# A Helical Minibinder for a Bacterial DUF4129 Protein

The target is a bacterial DUF4129 domain-containing protein, and the sequence used here may represent only one domain of it.

Target sequence: MIRRYRRWRWWQAVGLAQLRIMAIEHWDPLNVYDSPKDAAVYDPYLERAGRMLRRGKGSDSLARYLGNVRTKAMHLDESETTDELFADRVVAWYSLEAPG

Its binding site combines a helical surface with neighbouring loops. The binder is a helical miniprotein of 88 residues.

Starting binder sequence: SELERRIEEYASNPRLRDLFRKRALPFVAAILYRANGGKNADRAIDAAERLVFGPDADANLDRVIELLAESPLGAAFLRRLERTVRSQ

This is the structural model for those sequences.
């Protein structure tokens, strides 16, 4: 429980902001890269991803979630490879950067 | 007013309204999420879905346009959408 609380505190302080940058650079289904004012558009969806990571969800679960965001929330065509590669990157990042 | 003219443009221009319906959801969700202090992402997403795609979506058009126009994120989105339609 202490580990999860420390990870939640870290997430609120820096984790979401770091994932937002990664999402813009490596995922960005809405093509907001050239519009810094729009960087926060992903935040509610990235917060849900953070909850999945804190609960120990793996890359497959996260990729499926990202695909649902793309197709259902954003009404875009599937891009399974993009979502899978980003999920792999996010899980690896979280395992390296989240405390304890 | 400018807001009323903008709302009428979305209501009366099928191309603009259709593109709005396709793209607005994540922007509305992000605005609601930030308005609640960056809390309750699920609630913000659900509320945005109800506003944009719910049974009252047409009735909510004025309210949603106003919400977007009052936020820097939303205002930028509306301007890009309008620019896209006018350039075609």
């Amino acid at each position: 429980m202490i580990r999860r609380y420390r990870r939640w505190r870290w997430w609120q302080a820096v984790g979401l902001a770091q994932l937002r940058i990664m999402a813009i650079e490596h995922w960005d289904p809405l093509n907001v890269y050239d519009s810094p004012k729009d960087a926060a558009v992903y935040d509610p969806y990235l917060e849900r991803a953070g909850r999945m990571l804190r609960r120990g969800k793996g890359s497959d679960s996260l990729a499926r979630y990202l695909g649902n965001v793309r197709t259902k929330a954003m009404h875009l065509d599937e891009s399974e490879t993009t979502d899978e590669l980003f999920a792999d990157r996010v899980v690896a990042w979280y395992s390296l950067e989240a405390p304890g | 007013s400018e807001l009323e003219r903008r709302i009428e443009e979305y209501a009366s221009n099928p191309r603009l309204r259709d593109l709005f319906r396709k793209r607005a959801l994540p922007f509305v969700a992000a605005i609601l999420y930030r308005a609640n202090g960056g809390k309750n992402a699920d609630r913000a997403i659900d509320a945005a879905e109800r506003l944009v795609f719910g049974p009252d979506a047409d009735a909510n058009l004025d309210r949603v346009i106003e919400l977007l126009a009052e936020s820097p994120l939303g205002a930028a989105f509306l301007r890009r959408l309008e620019r896209t339609v006018r350039s075609q």

On the target, Ala40, Val41, Pro44 and Tyr45 form a largely nonpolar patch. Around it lie acidic Asp34, Asp38, Asp43 and Glu47, basic Lys37, Arg48 and Arg51, and loops bearing Leu30, Asn31, Ala73, Met74 and His75.

All structures and outcomes described here are computational predictions, not measurements. Each round introduces one or more binder mutations into the current lead, the best design up to that point, and they are carried forward only if predicted binding improves.

## The central patch and its rim

In round 1, p.Asp42Tyr is predicted to make the binder hold the target far more loosely. Binder Asp42, on helix 3, forms salt bridges with target Arg48 and Arg51. With tyrosine there, no reliable binding arrangement emerges. The likely reason is that a bulky, neutral ring cannot replace a carboxylate beside these positive charges.

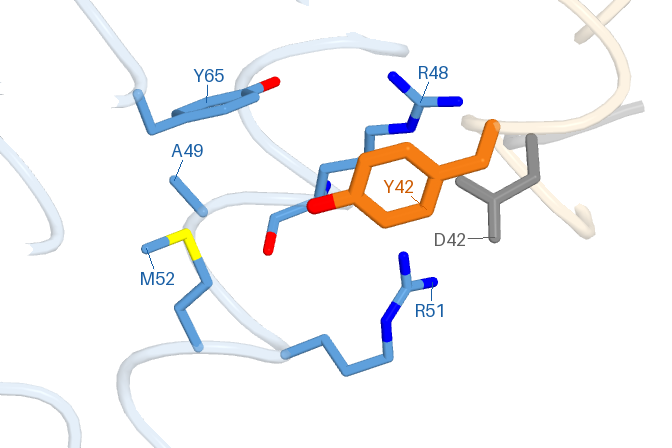
Binder p.Asp42Tyr is overlaid on the earlier pose near target Arg48 and Arg51, with the old side chain gray, the new one orange and target residues blue. The close-ups each come from a single predicted structure, whose polar contacts are dashed; some don't hold up in repeat predictions, and the text doesn't count them.

In round 2, p.Ala29Val + p.Phe53Ile is likely a large setback. On binder helix 2, Val29 rests against target Pro44, which alanine only grazes, but Ile53 on helix 3 loses the phenylalanine's contact with target His75. Binder Ala30, Ile45 and Leu73 also give up some packing. This suggests a shift in how the binder sits, though either mutation could be responsible.

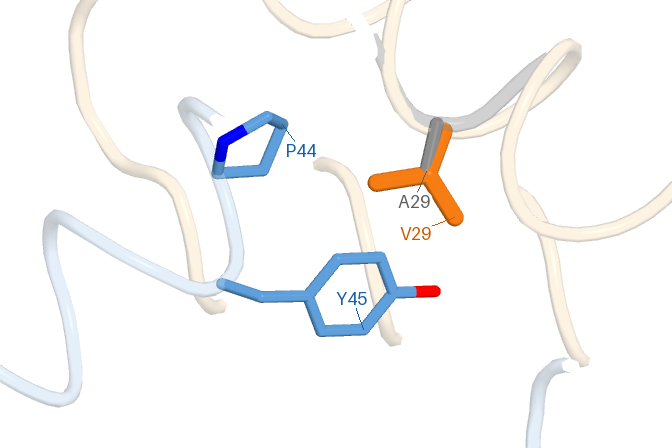
Binder p.Ala29Val is shown beside target Pro44 and Tyr45.

If p.Ala30Gln is introduced, as in round 3, the predicted verdict for binding is impairment. Binder Ala30, on helix 2, fits against target Val41 and Pro44. Glutamine keeps the Val41 contact and hydrogen bonds to the backbone of target Ala40, but it leaves Pro44, while binder Ile45 leaves target Arg48. The new hydrogen bond apparently cannot repay the loss of a methyl group's close fit.

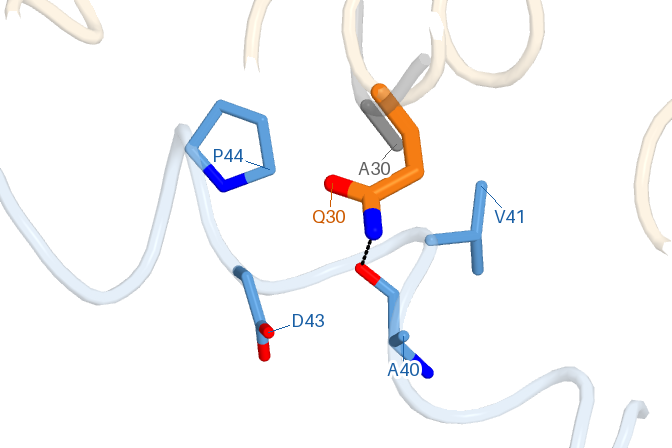
Binder p.Ala30Gln is shown with target Ala40, Val41, Asp43 and Pro44.

Round 4 tests p.Ala41Gln + p.Leu73Val on the target: probable severe impairment. In the current lead, Ala41 on helix 3 touches target Pro44 and Glu47, and Leu73 on helix 5 lies against target Asp38 and Val41. The variant cannot be placed with confidence. Crowding at the first position and shortened reach at the second are both plausible causes.

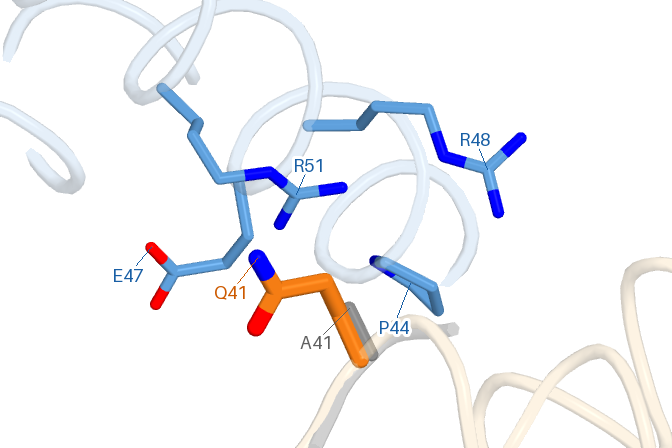
Binder p.Ala41Gln is shown near target Pro44, Glu47, Arg48 and Arg51.

## The charged periphery

With p.Arg21Asn + p.Arg34Ser + p.Asp46Arg, the round 5 binder is expected to bind about as tightly as the current lead. The original residues only brush target His75, Ala40 and Arg48, respectively. Binder Asn21 remains marginal, while Ser34 and Arg46 make no lasting contact, so there seems to be little at stake. The starting design remains the lead.

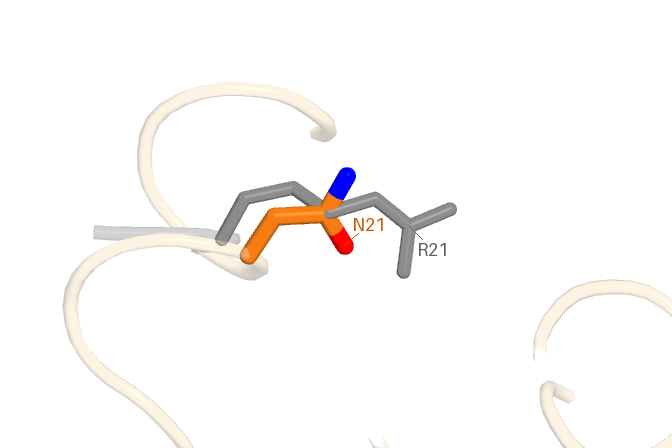
Binder p.Arg21Asn is shown with no target residue close enough to draw.

In round 6, p.Arg34Glu + p.Lys39Ala is likely an improvement, and the variant becomes the current lead. Binder position 34, on helix 2, loses its faint contact with target Ala40, and loop position 39 engages the target neither before nor after. Binder Arg79 no longer sits near the similarly charged target Lys37. Reduced positive charge may help, but direct contacts at the mutated positions do not explain the gain.

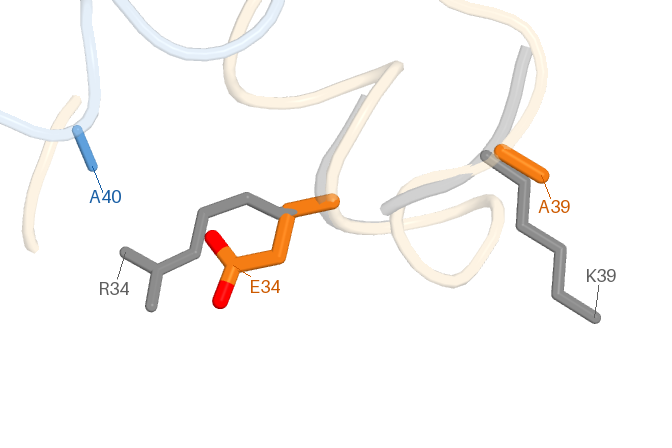
Binder p.Arg34Glu + p.Lys39Ala is shown with target Ala40.

## The surface around target Val41

If p.Pro26Val + p.Ala41Met + p.Arg80Phe is introduced in round 7, the computed result is a large impairment. Binder position 26, on helix 2, moves from target Leu30 to Met74, and binder Met41 keeps target Pro44 but exchanges Glu47 for Arg48. On helix 5, Phe80 meets target Leu30 in place of the arginine's salt bridge to Asp38. Although binder Arg79 takes over that bridge, binder Leu25, Phe53 and Leu73 lose contacts. No single mutation can be blamed for so broad a rearrangement.

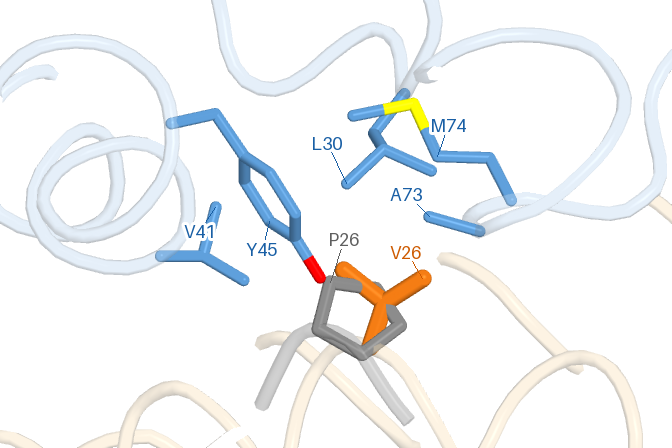
Binder p.Pro26Val is shown among target Leu30, Val41, Tyr45, Ala73 and Met74.

Round 8 tests p.Leu73Val alone: probable severe impairment. Leucine reaches both target Asp38 and Val41, whereas the shorter valine touches only Asp38. Lost hydrophobic packing may contribute, as may valine's branching next to the backbone, which suits a helix less well. This mutation could therefore account for much of the round 4 result.

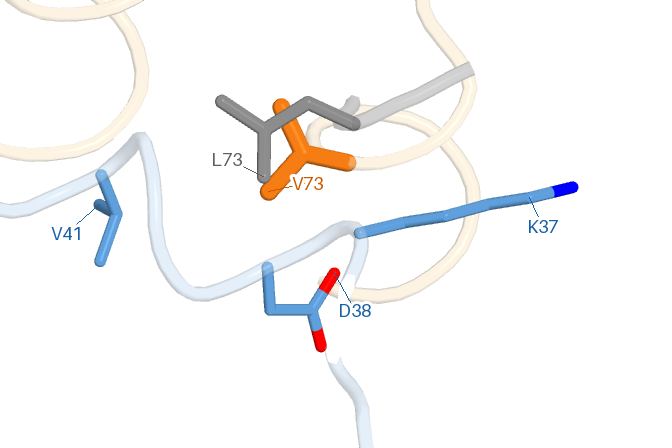
Binder p.Leu73Val is shown beside target Lys37, Asp38 and Val41.

With p.Ile45His + p.Ala76Tyr, the round 9 binder is predicted to bind far more loosely. Binder Ile45, on helix 3, nestles among target Pro44, Tyr45 and Arg48, while Ala76 on helix 5 just reaches target Asp38. The variant has no dependable pose. A polar ring may suit the nonpolar patch poorly, or tyrosine may need more room than is available.

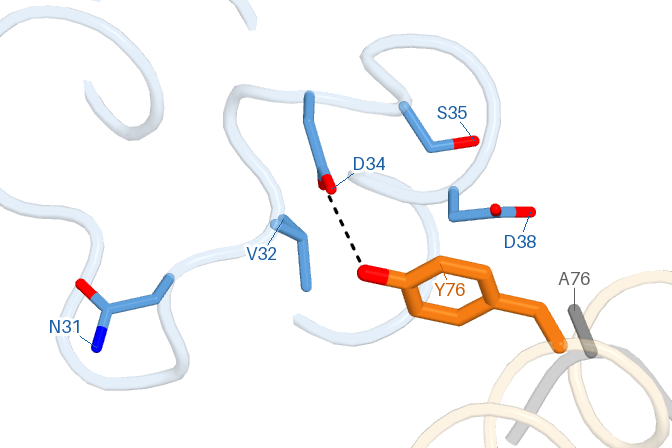
Binder p.Ala76Tyr is shown near target Asn31, Val32, Asp34, Ser35 and Asp38.

In round 10, p.Arg15Glu + p.Phe27Tyr + p.Asn36Gly is likely an improvement, and all three mutations pass into the current lead. Binder Phe27, on helix 2, touches only target Val41 in the preceding lead. Tyr27 also lies against target Leu30 and Asp38 and hydrogen bonds to the latter. A ring tipped with a hydroxyl suits this boundary between nonpolar and acidic surface. Binder positions 15 and 36 make no persistent contact before or after, so tyrosine is the most visible explanation, although its effect is not isolated.

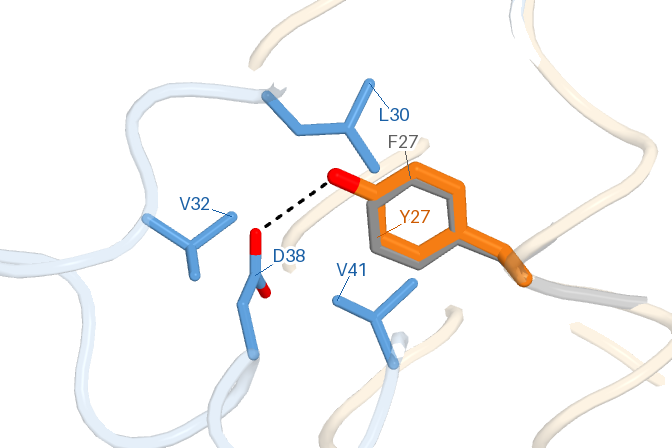
Binder p.Phe27Tyr is shown with target Leu30, Val32, Asp38 and Val41.

## The surface around target Pro44

If p.Tyr33Arg is introduced in round 11, the predicted verdict is severe impairment. Binder Tyr33, on helix 2, lies across target Asp43, Pro44 and Glu47 and hydrogen bonds to Glu47. Arginine might seem a natural partner for these acids, yet it yields no convincing complex. The position probably depends on a flat ring covering the proline, which complementary charge cannot replace.

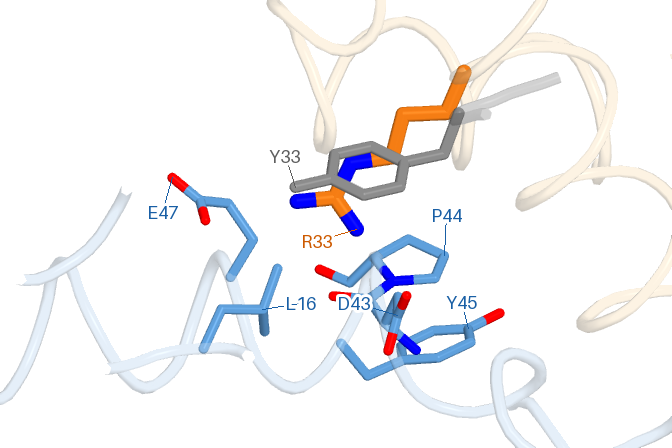
Binder p.Tyr33Arg is overlaid on the earlier pose near target Asp43, Pro44 and Glu47.

Round 12 tests p.Tyr33Arg + p.Ala76Trp on the target: probable large impairment. Along with the tyrosine, this replaces binder Ala76, which touches target Lys37 in the current lead, and the binder's placement is again uncertain. Because p.Tyr33Arg is so damaging alone, the round says little about tryptophan.

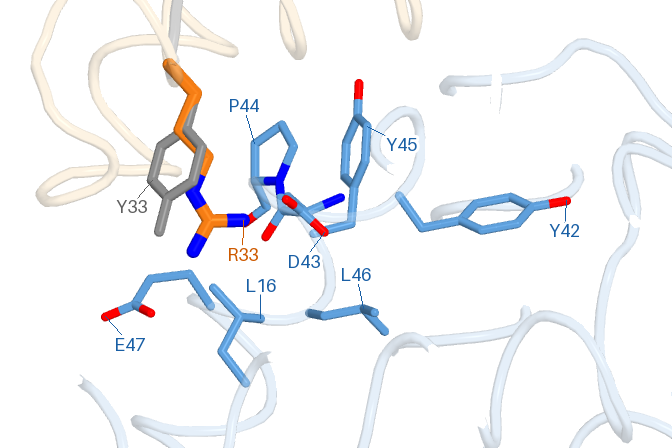
Binder p.Tyr33Arg is overlaid on the earlier pose among target Leu16, Tyr42, Asp43, Pro44 and Glu47.

With p.Leu25Val + p.Ile45Tyr + p.Arg79Glu, the round 13 binder is modelled as binding much more loosely. On helix 2, Val25 scarcely reaches target Ala73, against which leucine packs. The binder's new Tyr45 touches Ala73 instead of the isoleucine's partners, target Pro44, Tyr45 and Arg48. Binder position 79 merely exchanges one like-charged neighbour, target Lys37, for another, Asp34. Vacating the central patch is a plausible cause, despite some new contacts elsewhere.

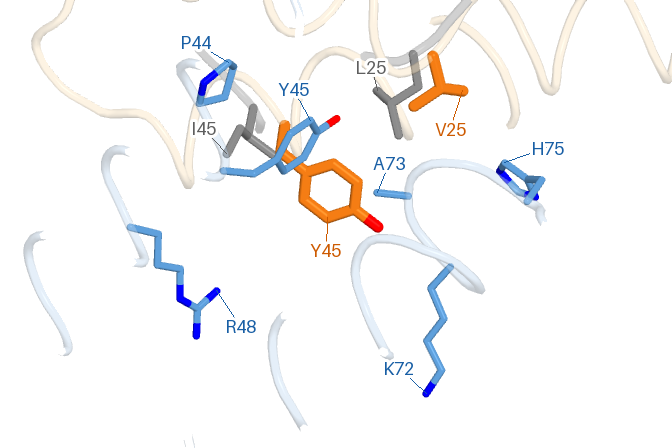
Binder p.Leu25Val + p.Ile45Tyr is shown with target Pro44, Tyr45, Arg48, Ala73 and His75.

In round 14, p.Ala30Ile + p.Ile45Phe + p.Ala76His is likely a major setback. Binder Ala30 and Ile45 both fit against target Pro44 in the current lead, and binder Ala76 meets target Lys37. Every replacement is larger, and no trustworthy pose results. The added bulk may hold the helices away from the target, though the individual effects cannot be separated.

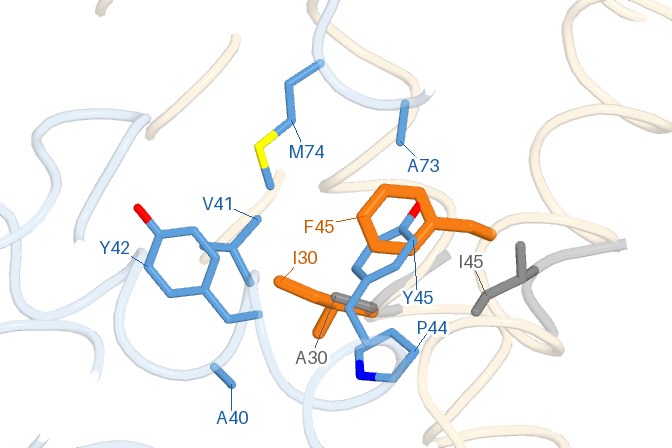
Binder p.Ala30Ile + p.Ile45Phe is overlaid on the earlier pose near target Val41, Pro44, Tyr45 and Met74.

If p.Pro26Gln + p.Ala41Lys + p.Ala76Gln is introduced in round 15, binding is expected to suffer greatly. Binder Pro26 contacts target Leu30 and Met74, binder Ala41 contacts Pro44 and Glu47, and binder Ala76 contacts Lys37. With long polar side chains at all three positions, the binder finds no well-defined seat. Such groups are probably costly to accommodate and strip of water where compact nonpolar ones fit.

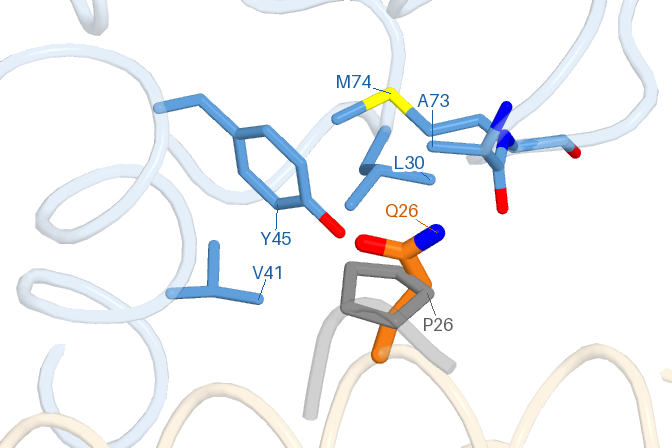
Binder p.Pro26Gln is overlaid on the earlier pose near target Leu30, Val41 and Met74.

## Binder helix 5 and its surroundings

Round 16 tests p.Val64Ile: probable improvement, and the variant becomes the current lead. Neither side chain at this helix 4 position makes steady contact with the target, and the differences appear on helix 5. Binder Ala76 now packs against target Asp38, binder Arg79 replaces Arg80 as that acid's salt-bridge partner, and binder Arg83 pairs with target Asp34. The slightly larger side chain may adjust packing within the binder and so reposition helix 5.

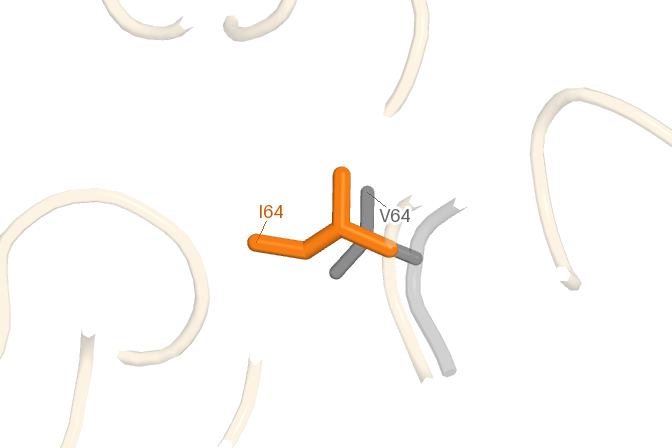
Binder p.Val64Ile is shown with no target residue near enough to draw.

With p.Glu34Tyr + p.Arg79Gly + p.Arg83Trp, the round 17 binder is predicted to bind more loosely. Whereas binder Glu34 only skims target Ala40, Tyr34 packs against target Asp43 and hydrogen bonds to it. However, binder Gly79 and Trp83 make no sustained contact, forfeiting the salt bridges to target Asp38 and Asp34. These losses probably outweigh the gain, and glycine may also loosen the helix.

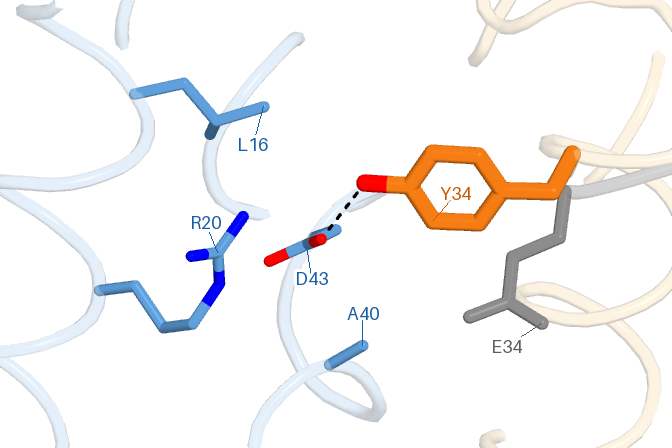
Binder p.Glu34Tyr is shown with target Leu16, Arg20, Ala40 and Asp43.

In round 18, p.Tyr33Asn + p.Ala41Val + p.Arg79His is likely a large setback. Binder Tyr33 and Ala41 both cover target Pro44 and Glu47 in the current lead, while binder Arg79 pairs with target Asp38. The variant cannot be positioned reliably. Loss of the aromatic ring would fit round 11, although the other mutations may add to the damage.

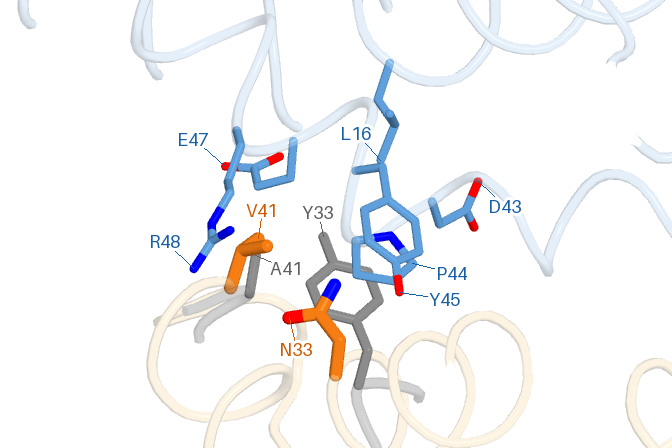
Binder p.Tyr33Asn + p.Ala41Val is overlaid on the earlier pose near target Asp43, Pro44, Glu47 and Arg48.

If p.Pro26Val + p.Arg80Ser is introduced in round 19, the predicted verdict is essentially no change, so the current lead stands. Binder Val26 keeps the proline's contact with target Met74 and adds Val41. Binder Ser80 only grazes target Leu30, giving up the arginine's salt bridge to Asp34 and hydrogen bond to the Asn31 backbone. Binder Arg83 picks up that hydrogen bond, while binder Leu25, Tyr27 and Leu73 lose some packing. Gains and losses appear to cancel. The result casts suspicion on p.Ala41Met or p.Arg80Phe in round 7, although the lead differs between the two rounds.

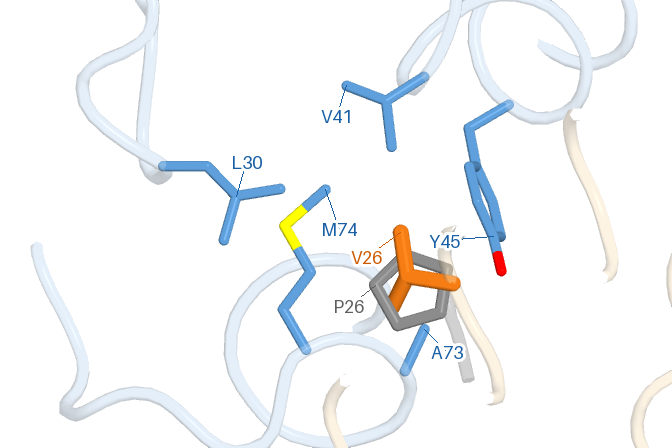
Binder p.Pro26Val is shown beside target Leu30, Val41, Tyr45, Ala73 and Met74.

## The interface as a whole

The best design overall is the lead from round 16, carrying p.Arg15Glu + p.Phe27Tyr + p.Arg34Glu + p.Asn36Gly + p.Lys39Ala + p.Val64Ile. Its predicted binding is far better than that of the starting design, and its interface is modelled with confidence.

Final binder sequence: SELERRIEEYASNPELRDLFRKRALPYVAAILYEAGGGANADRAIDAAERLVFGPDADANLDRIIELLAESPLGAAFLRRLERTVRSQ

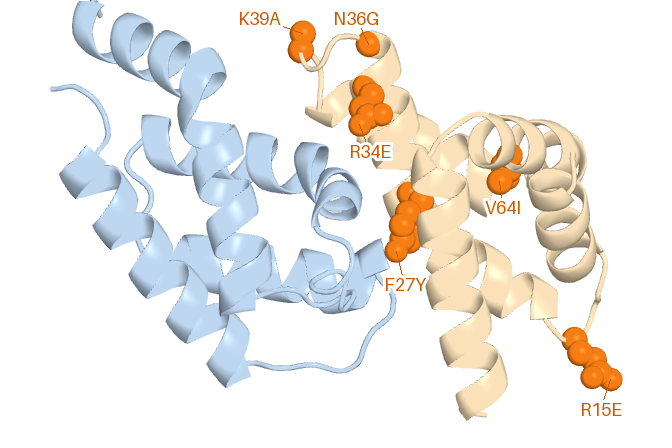
The whole final complex is shown with the target pale blue, the binder pale orange and side chains that differ from the start as orange spheres.

The predictions favor a binder that fits closely around target Val41 and Pro44. Single mutations give the clearest guidance: the binder does best with a small Ala30, an aromatic Tyr33, a full-length hydrophobic Leu73, and an acidic Asp42 facing target Arg48 and Arg51. Combined mutations suggest, less directly, keeping binder Ala41 and Ala76 small and Ile45 aliphatic.

Toward the rim, the predictions favor designs with binder Tyr27 near target Leu30 and Val41, and with helix 5 arginines facing target Asp34 and Asp38. Binder position 26 appears to accept proline or valine. Residues outside the interface also deserve attention, as binder Ile64 illustrates.

The changes to avoid are bulky or long polar side chains at the tightly packed positions, loss of the ring over target Pro44, and removal of salt bridges that no neighbour can take over. In these models, an added hydrogen bond does not reliably compensate for disturbed packing or lost charge pairing.